# A nanobody against Saccharopolyspora antibiotic biosynthesis monooxygenase

Target: MRGIDEVVPGIERPGLVRYRLRGSIVAPDQRPANLVAVRTVDTDGHDAARHLVTDVHDRIAGPPLPQGLVAAHFHISTDGTRVLLYEEWTDAESATTSTHHTEPLTPSNLYHLHRSLTRVS

Starting nanobody, numbered sequentially rather than by an antibody scheme: QVQLVESGGGSVQAGGSLRLSCAASGSSFRIHGAGWYRQAPGKQRELVAAINPRGKTDYADFVKGRFTISRDNAKNTVYLQMNSLKPEDTAVYYCKAALRDPRGGLFYTLYWGQGTQVTVSS

A model of the two together, with the target as the first chain:
Amino acid sequence: MRGIDEVVPGIERPGLVRYRLRGSIVAPDQRPANLVAVRTVDTDGHDAARHLVTDVHDRIAGPPLPQGLVAAHFHISTDGTRVLLYEEWTDAESATTSTHHTEPLTPSNLYHLHRSLTRVS
Amino acid sequence: QVQLVESGGGSVQAGGSLRLSCAASGSSFRIHGAGWYRQAPGKQRELVAAINPRGKTDYADFVKGRFTISRDNAKNTVYLQMNSLKPEDTAVYYCKAALRDPRGGLFYTLYWGQGTQVTVSS
Repeated sequence: MRGIDEVVPGIERPGLVRYRLRGSIVAPDQRPANLVAVRTVDTDGHDAARHLVTDVHDRIAGPPLPQGLVAAHFHISTDGTRVLLYEEWTDAESATTSTHHTEPLTPSNLYHLHRSLTRVS
Repeated sequence: QVQLVESGGGSVQAGGSLRLSCAASGSSFRIHGAGWYRQAPGKQRELVAAINPRGKTDYADFVKGRFTISRDNAKNTVYLQMNSLKPEDTAVYYCKAALRDPRGGLFYTLYWGQGTQVTVSS
């Protein structure tokens, strides 16, 4: 657990973090994506970031291969202190089932790709 | 175009054996991780066996030691040896693999094979 230092309460963090794409897993024969997951983790420099990307990438591209994955894109920040994994999934169940493949990246944010609804009821 | 090509399916009597093969054709793409799946009519596709790039394997509980997944990296091929076949093993068997892009690095494409029918009669 890391303590929060002398951060002033209520301060916004309008940070621009620049990333470079370092790897991808794509499934061109998959159905269209309906959902996006974004995961991040802080790392101690470029070597740690590359090791983490390799490790997570190998878990996703290893058995069991994810069922509803449309794409996963691995980014490392230009200063090497953060990894971002951008995932596209056919459905929330598939994304949730595969969460253990992405440790230690911190909690995913799940977004439906359409602003209102993903299906007609 | 890169394709995964399954072969080795067919009809056998209960207790028989088949060996399925899954090869990546038409490119320098290398099979990284792979798995065999099966789908019987009206059922969901289910994992049968999986193998990682270094040969570590994982099996569904229903296999019960009857099937063996293996790989030959020189031939860029993954196999499923199926022994002691039962009628409930009747299904279309699909290979799914992560293929490493010839550009190197961490750029992979996941493909399904087209499937091969396995029919086990009593």

All structures and binding effects here are computed predictions, not experimental findings.

## The CDR3 strand and neighboring loops

Thr109→Lys + Leu110→Asp appears severely detrimental to predicted binding. In the starting design, which is the initial reference, Thr109 rests on target Val26 and Pro28, and Leu110 on target Ile25, Ala27 and Pro66. The candidate has no reliable pose, plausibly because charges suit this nonpolar patch poorly.

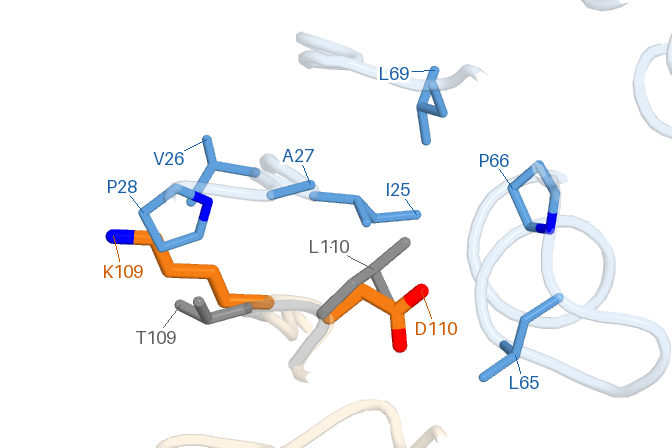
Thr109→Lys + Leu110→Asp overlaid on the reference pose near target Ile25 and Pro28, with old side chains gray, new ones orange and target residues blue. Only one of the repeated predictions is pictured each time, with dashes for its possible hydrogen bonds; a bond that most other predictions lack is treated as absent in the text.

With Gly33→Ser + Leu110→Met, predicted recognition is far poorer than in the reference. Gly33 grazes target Ala61 and Leu65, so serine may crowd them, while flexible methionine may fit leucine's site badly. The candidate cannot be placed confidently, leaving both explanations open.

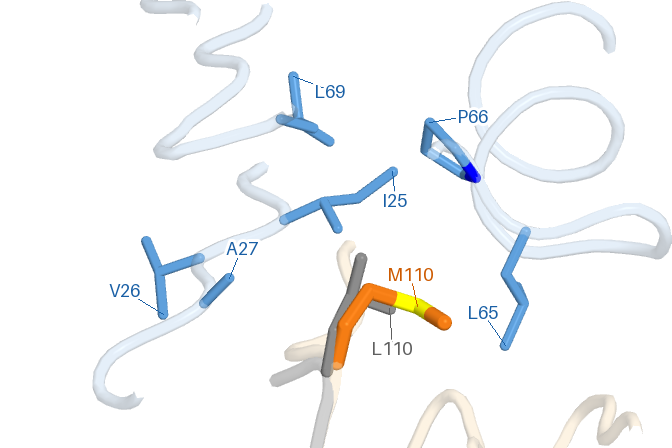
Leu110→Met overlaid on the reference pose near target Ile25, Ala27 and Pro66.

Put simply, His32→Val + Gly33→Ile + Ala98→Ser is predicted to make the binder stick much less tightly. All three original residues touch target Ala61, the glycine only lightly. No dependable pose emerges, perhaps because isoleucine needs too much room.

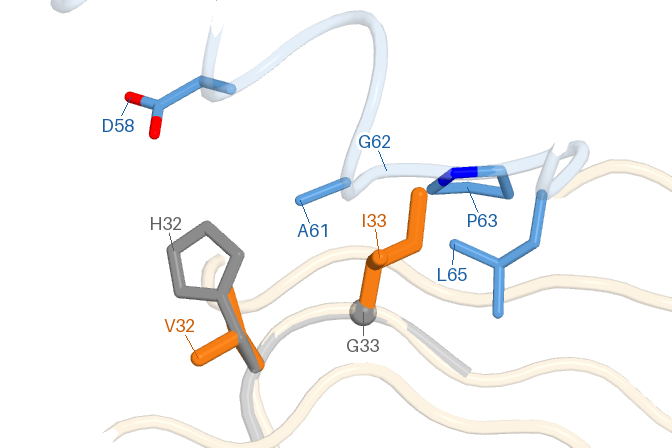
His32→Val + Gly33→Ile overlaid on the reference pose near target Ala61 and Leu65.

In the Leu106→Asn + Tyr111→Asn candidate, modelled recognition is much poorer. Leu106 covers Val53, Thr54 and His57 on the target helix, and Tyr111 leans on target Pro28. Small, polar asparagines probably cannot replace that packing, although their placement is uncertain.

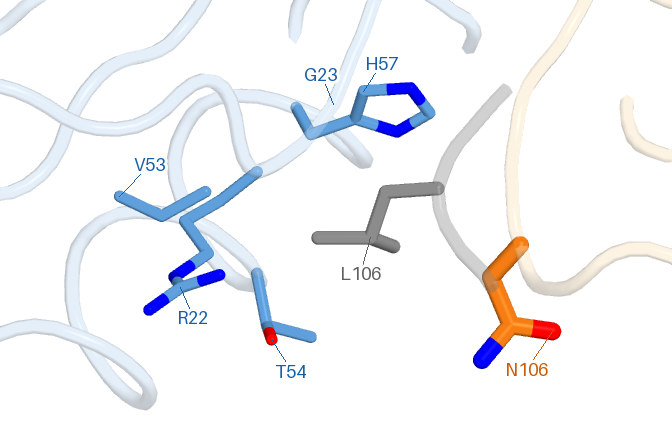
Leu106→Asn overlaid on the reference pose near target Val53, Thr54 and His57.

## The target helix and nearby prolines

The predicted affinity of His32→Phe + Asn52→Asp comes out ahead of the reference. Phe32 keeps histidine's contact with target Ala61 and adds Asp58, while Asp52 meets target Pro63 as asparagine did. Broader coverage of the helix may explain the gain, even though Leu106 loses target Val53. Both swaps carry forward.

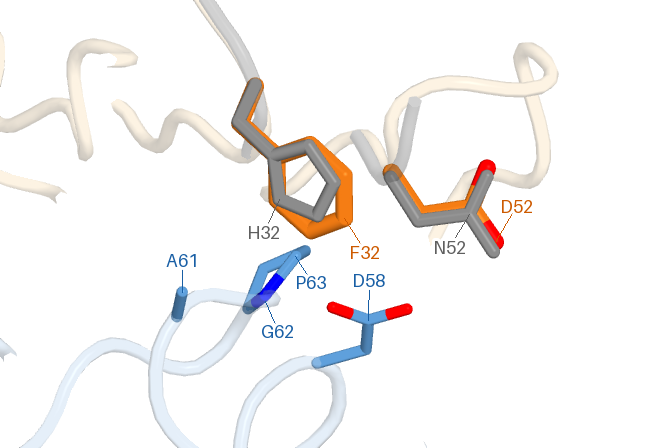
His32→Phe + Asn52→Asp beside target Asp58, Ala61 and Pro63.

Phe32→Leu + Leu106→Ile appears highly detrimental to computed binding. The swaps remove the ring lying on target Asp58 and Ala61 and reshape the side chain against target Thr54 and His57. Disturbing both helix contacts may be too much, but no trustworthy pose separates their effects.

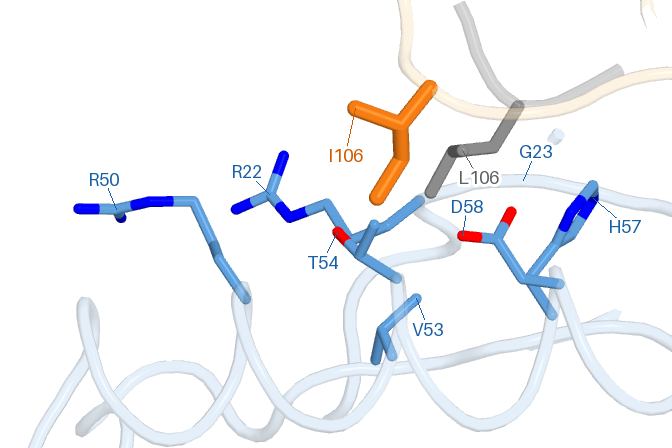
Leu106→Ile beside target Val53, Thr54 and His57.

With Ile51→Met + Tyr111→Lys, predicted recognition falls far below that of the reference. Ile51 only brushes target Pro63, whereas Tyr111 lies against target Pro28 and Asp29. The new pose is unresolved; lost ring packing or altered support for CDR2 could be responsible.

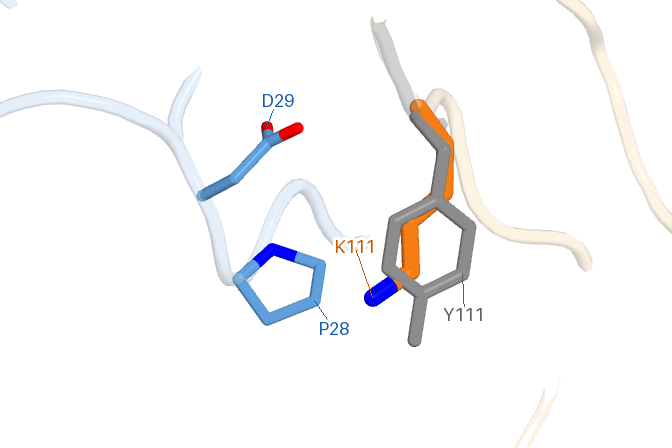
Tyr111→Lys overlaid on the reference pose near target Pro28 and Asp29.

Pro53→Asn + Tyr108→Val is expected to make the binder stick more tightly. Val108 keeps the backbone hydrogen bonds to target Ser24 and Val26 and the contact with His57, trading Ala61 for Ile25. Valine's preference for β-strands may help this pairing. Asn53 gains a faint contact with target Asp58, and Ala98 loosens from target Ala61. This becomes the reference.

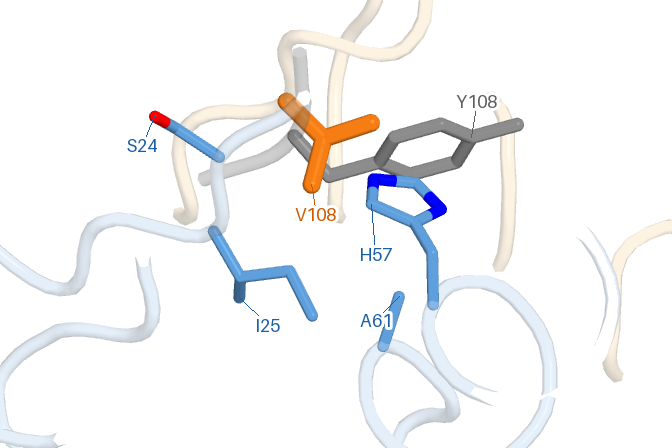
Tyr108→Val among target Ser24, Ile25, His57 and Ala61.

## Between the target strand and the Pro63 loop

In the Ala34→Phe + Leu110→Val candidate, predicted recognition is much poorer. Ala34 scarcely reaches target Pro63, and Leu110 now rests on target Leu65. Valine may be too short, or phenylalanine may disrupt the nanobody's own packing; no reliable pose settles which.

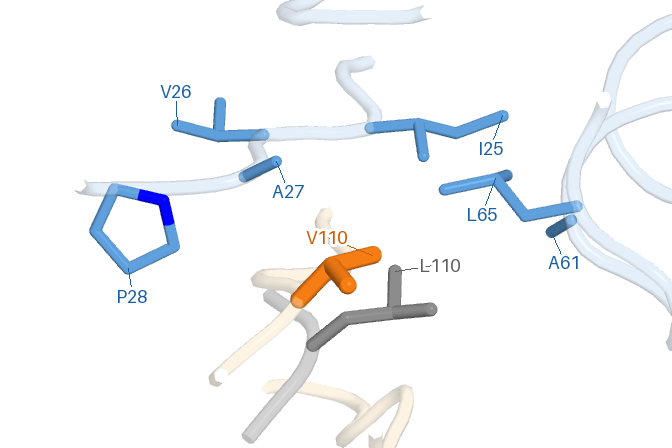
Leu110→Val beside target Ile25, Ala61 and Leu65.

The computed affinity of Ser28→Gly + Gly33→Ala + Leu110→Phe comes out about even with the reference. Phe110 adds target Ile25, Ala27 and Ala61 to leucine's contact with Leu65, but Thr109 loses target Pro28. Binder position 33 stays marginal and 28 makes no lasting contact. Gains and losses may cancel, and the reference stands.

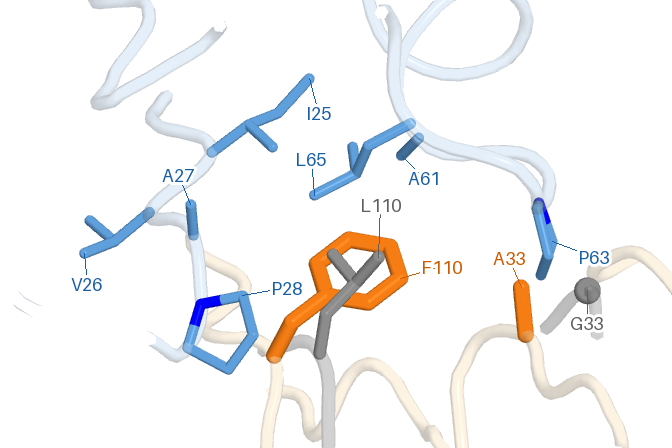
Gly33→Ala + Leu110→Phe near target Ile25, Ala27, Ala61 and Leu65.

Phe32→Trp + Leu106→Met + Phe107→Ile appears inconsequential for predicted binding and is not kept. Met106 reproduces leucine's contacts, and Trp32 holds target Asp58 and Ala61 but loses His57. Ile107 gives up the ring's packing along target Leu21 to Ser24, suggesting that this packing is dispensable or compensated.

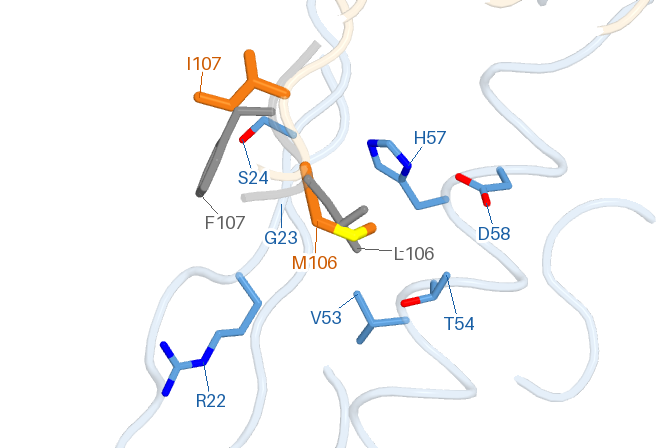
Leu106→Met + Phe107→Ile near target Arg22, Ser24 and His57.

With Gly35→Tyr + Lys96→His, modelled recognition is poorer than in the reference. Both original residues only skim target Pro63. Tyr35 packs along target Gly62 to Pro64 and hydrogen-bonds to the backbone of Ala61, Gly62 and Leu65, while His96 grazes target Leu65. These richer contacts do not explain the decline.

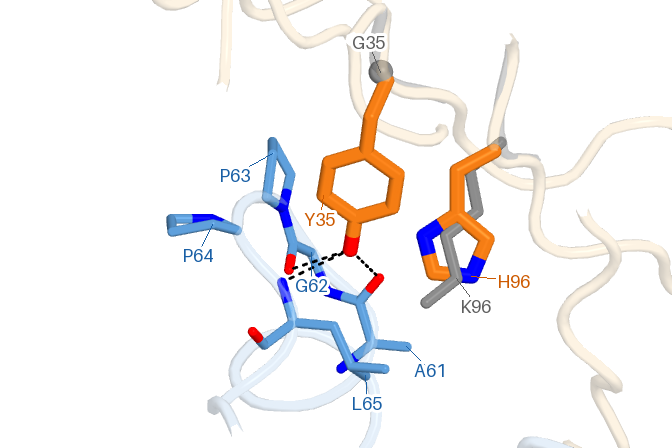
Gly35→Tyr + Lys96→His beside target Ala61 through Leu65.

Put simply, Lys56→Ser + Ala98→Gly + Leu110→Phe tightens predicted binding. Where leucine packed only against target Leu65, Phe110 also spans Ile25, Pro28 and Ala61. Neither Ser56 nor Gly98 holds a target contact, though glycine may make room for the ring. Lys96 and Trp112 gain target Pro28 as Thr109 loses it, Val108 loses target Ile25, and Leu106 adds a backbone hydrogen bond to target Arg22. All three swaps enter the reference.

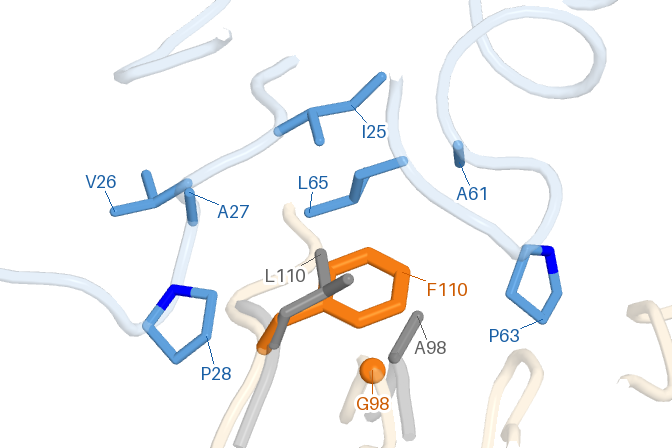
Ala98→Gly + Leu110→Phe near target Ile25, Pro28, Ala61 and Leu65.

In the Gly35→Asn + Asp52→Leu + Phe110→Glu candidate, computed recognition is far poorer. Gly35 and Asp52 have only glancing contacts around target Pro63, whereas Phe110 fills a nonpolar site. Burying glutamate there is a likely cost, though the pose is uncertain and the other swaps may contribute.

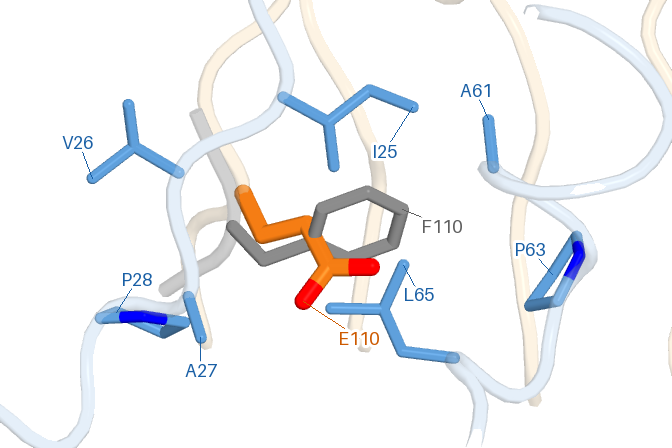
Phe110→Glu beside target Ile25, Pro28, Ala61 and Leu65.

## Along the paired strands

The predicted affinity of Thr109→Ala + Tyr111→Asp comes out far behind the reference. Ala109 retains little of threonine's packing against target Val26, and Trp112 loses its hydrogen bond to target Asp29. Asp111, like the tyrosine, hardly meets target Pro28, but nearby Asp29 may repel its charge.

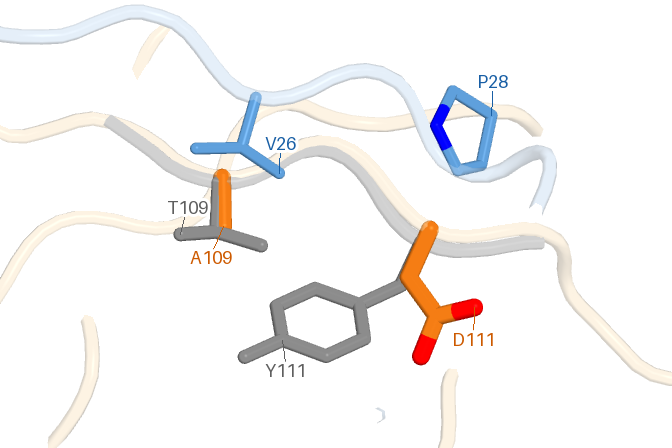
Thr109→Ala + Tyr111→Asp beside target Val26 and Pro28.

Val108→Trp + Phe110→Val appears strongly detrimental to modelled binding. Both original residues pair with the target strand through their backbones, and the candidate finds no convincing pose. Tryptophan may crowd target His57, while valine probably cannot bridge target Ile25 and Leu65 as the ring does.

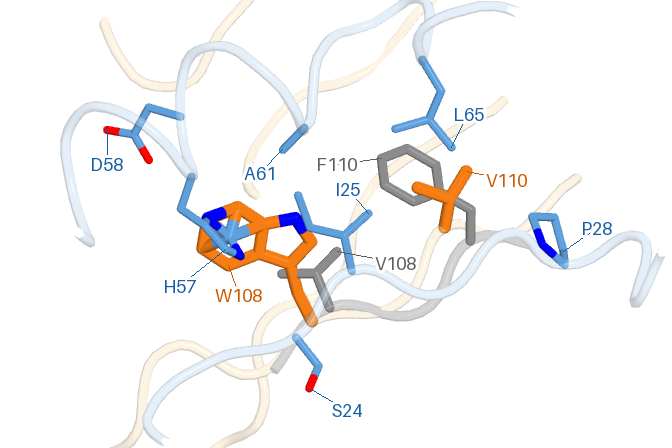
Val108→Trp + Phe110→Val near target Ile25, His57 and Leu65.

With Phe32→His + Phe107→His, predicted recognition roughly equals that of the reference. His32 exchanges helix packing for a hydrogen bond to target Asp58. His107 keeps target Leu21 and Gly23, loses Arg22 and hydrogen-bonds to Ser24, while Leu106 loses target Val53. The polar bonds may offset the lost packing. Neither swap is kept.

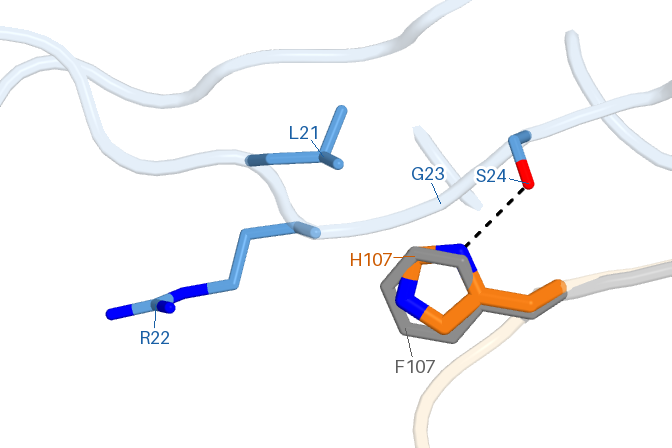
Phe107→His along target Leu21 through Ser24.

Phe32→His + Leu106→Ile + Phe107→Tyr is predicted to leave the binder sticking about as before. His32 again bonds to target Asp58. Ile106 loses target Val53 and Thr54 but preserves its backbone hydrogen bonds, which may matter more. Tyr107 trades packing on target Ser24 for a hydrogen bond to the Leu21 backbone. The reference is unchanged.

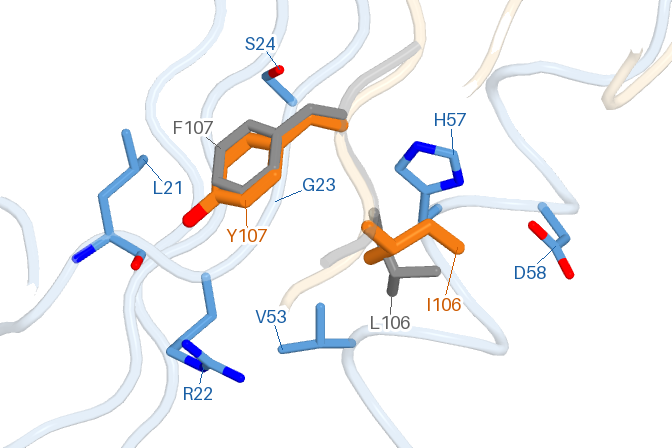
Leu106→Ile + Phe107→Tyr near target Leu21, Arg22 and His57.

## The whole interface

The best design carries His32→Phe + Asn52→Asp + Pro53→Asn + Lys56→Ser + Ala98→Gly + Tyr108→Val + Leu110→Phe, and its predicted binding is far better than the starting design's.

Final sequence: QVQLVESGGGSVQAGGSLRLSCAASGSSFRIFGAGWYRQAPGKQRELVAAIDNRGSTDYADFVKGRFTISRDNAKNTVYLQMNSLKPEDTAVYYCKAGLRDPRGGLFVTFYWGQGTQVTVSS

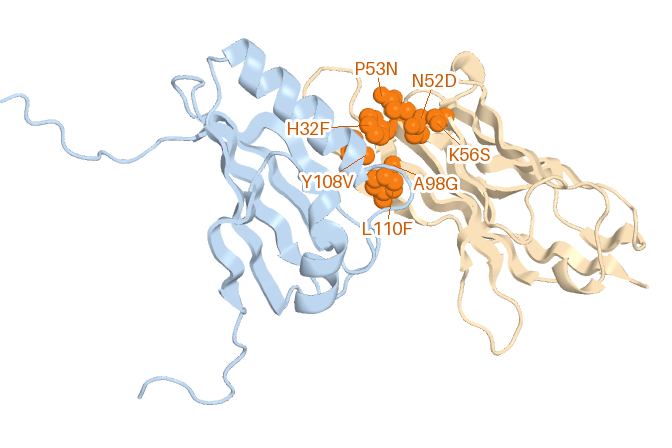
The final complex, with the target pale blue, the binder pale orange and side chains changed from the start as orange spheres.

The predictions favor a CDR3 that extends the target's strand, with binder positions 106, 108 and 110 making backbone hydrogen bonds to target Arg22, Ser24 and Val26. Their side chains do best when nonpolar: leucine at 106 against the helix (methionine and isoleucine pass in some combinations), compact valine at 108, and phenylalanine at 110, alongside Gly98, between target Ile25 and Leu65.

A ring at binder position 32 suits the helix near target Asp58, while position 107 tolerates varied side chains. Thr109, Tyr111 and Trp112 are worth preserving beside target Val26 to Asp29.

The predictions disfavor candidates with an acid or valine at binder position 110, asparagine at 106, tryptophan at 108, or bulky residues at 33 to 35. Because every candidate combines swaps, these single-position preferences remain inferences.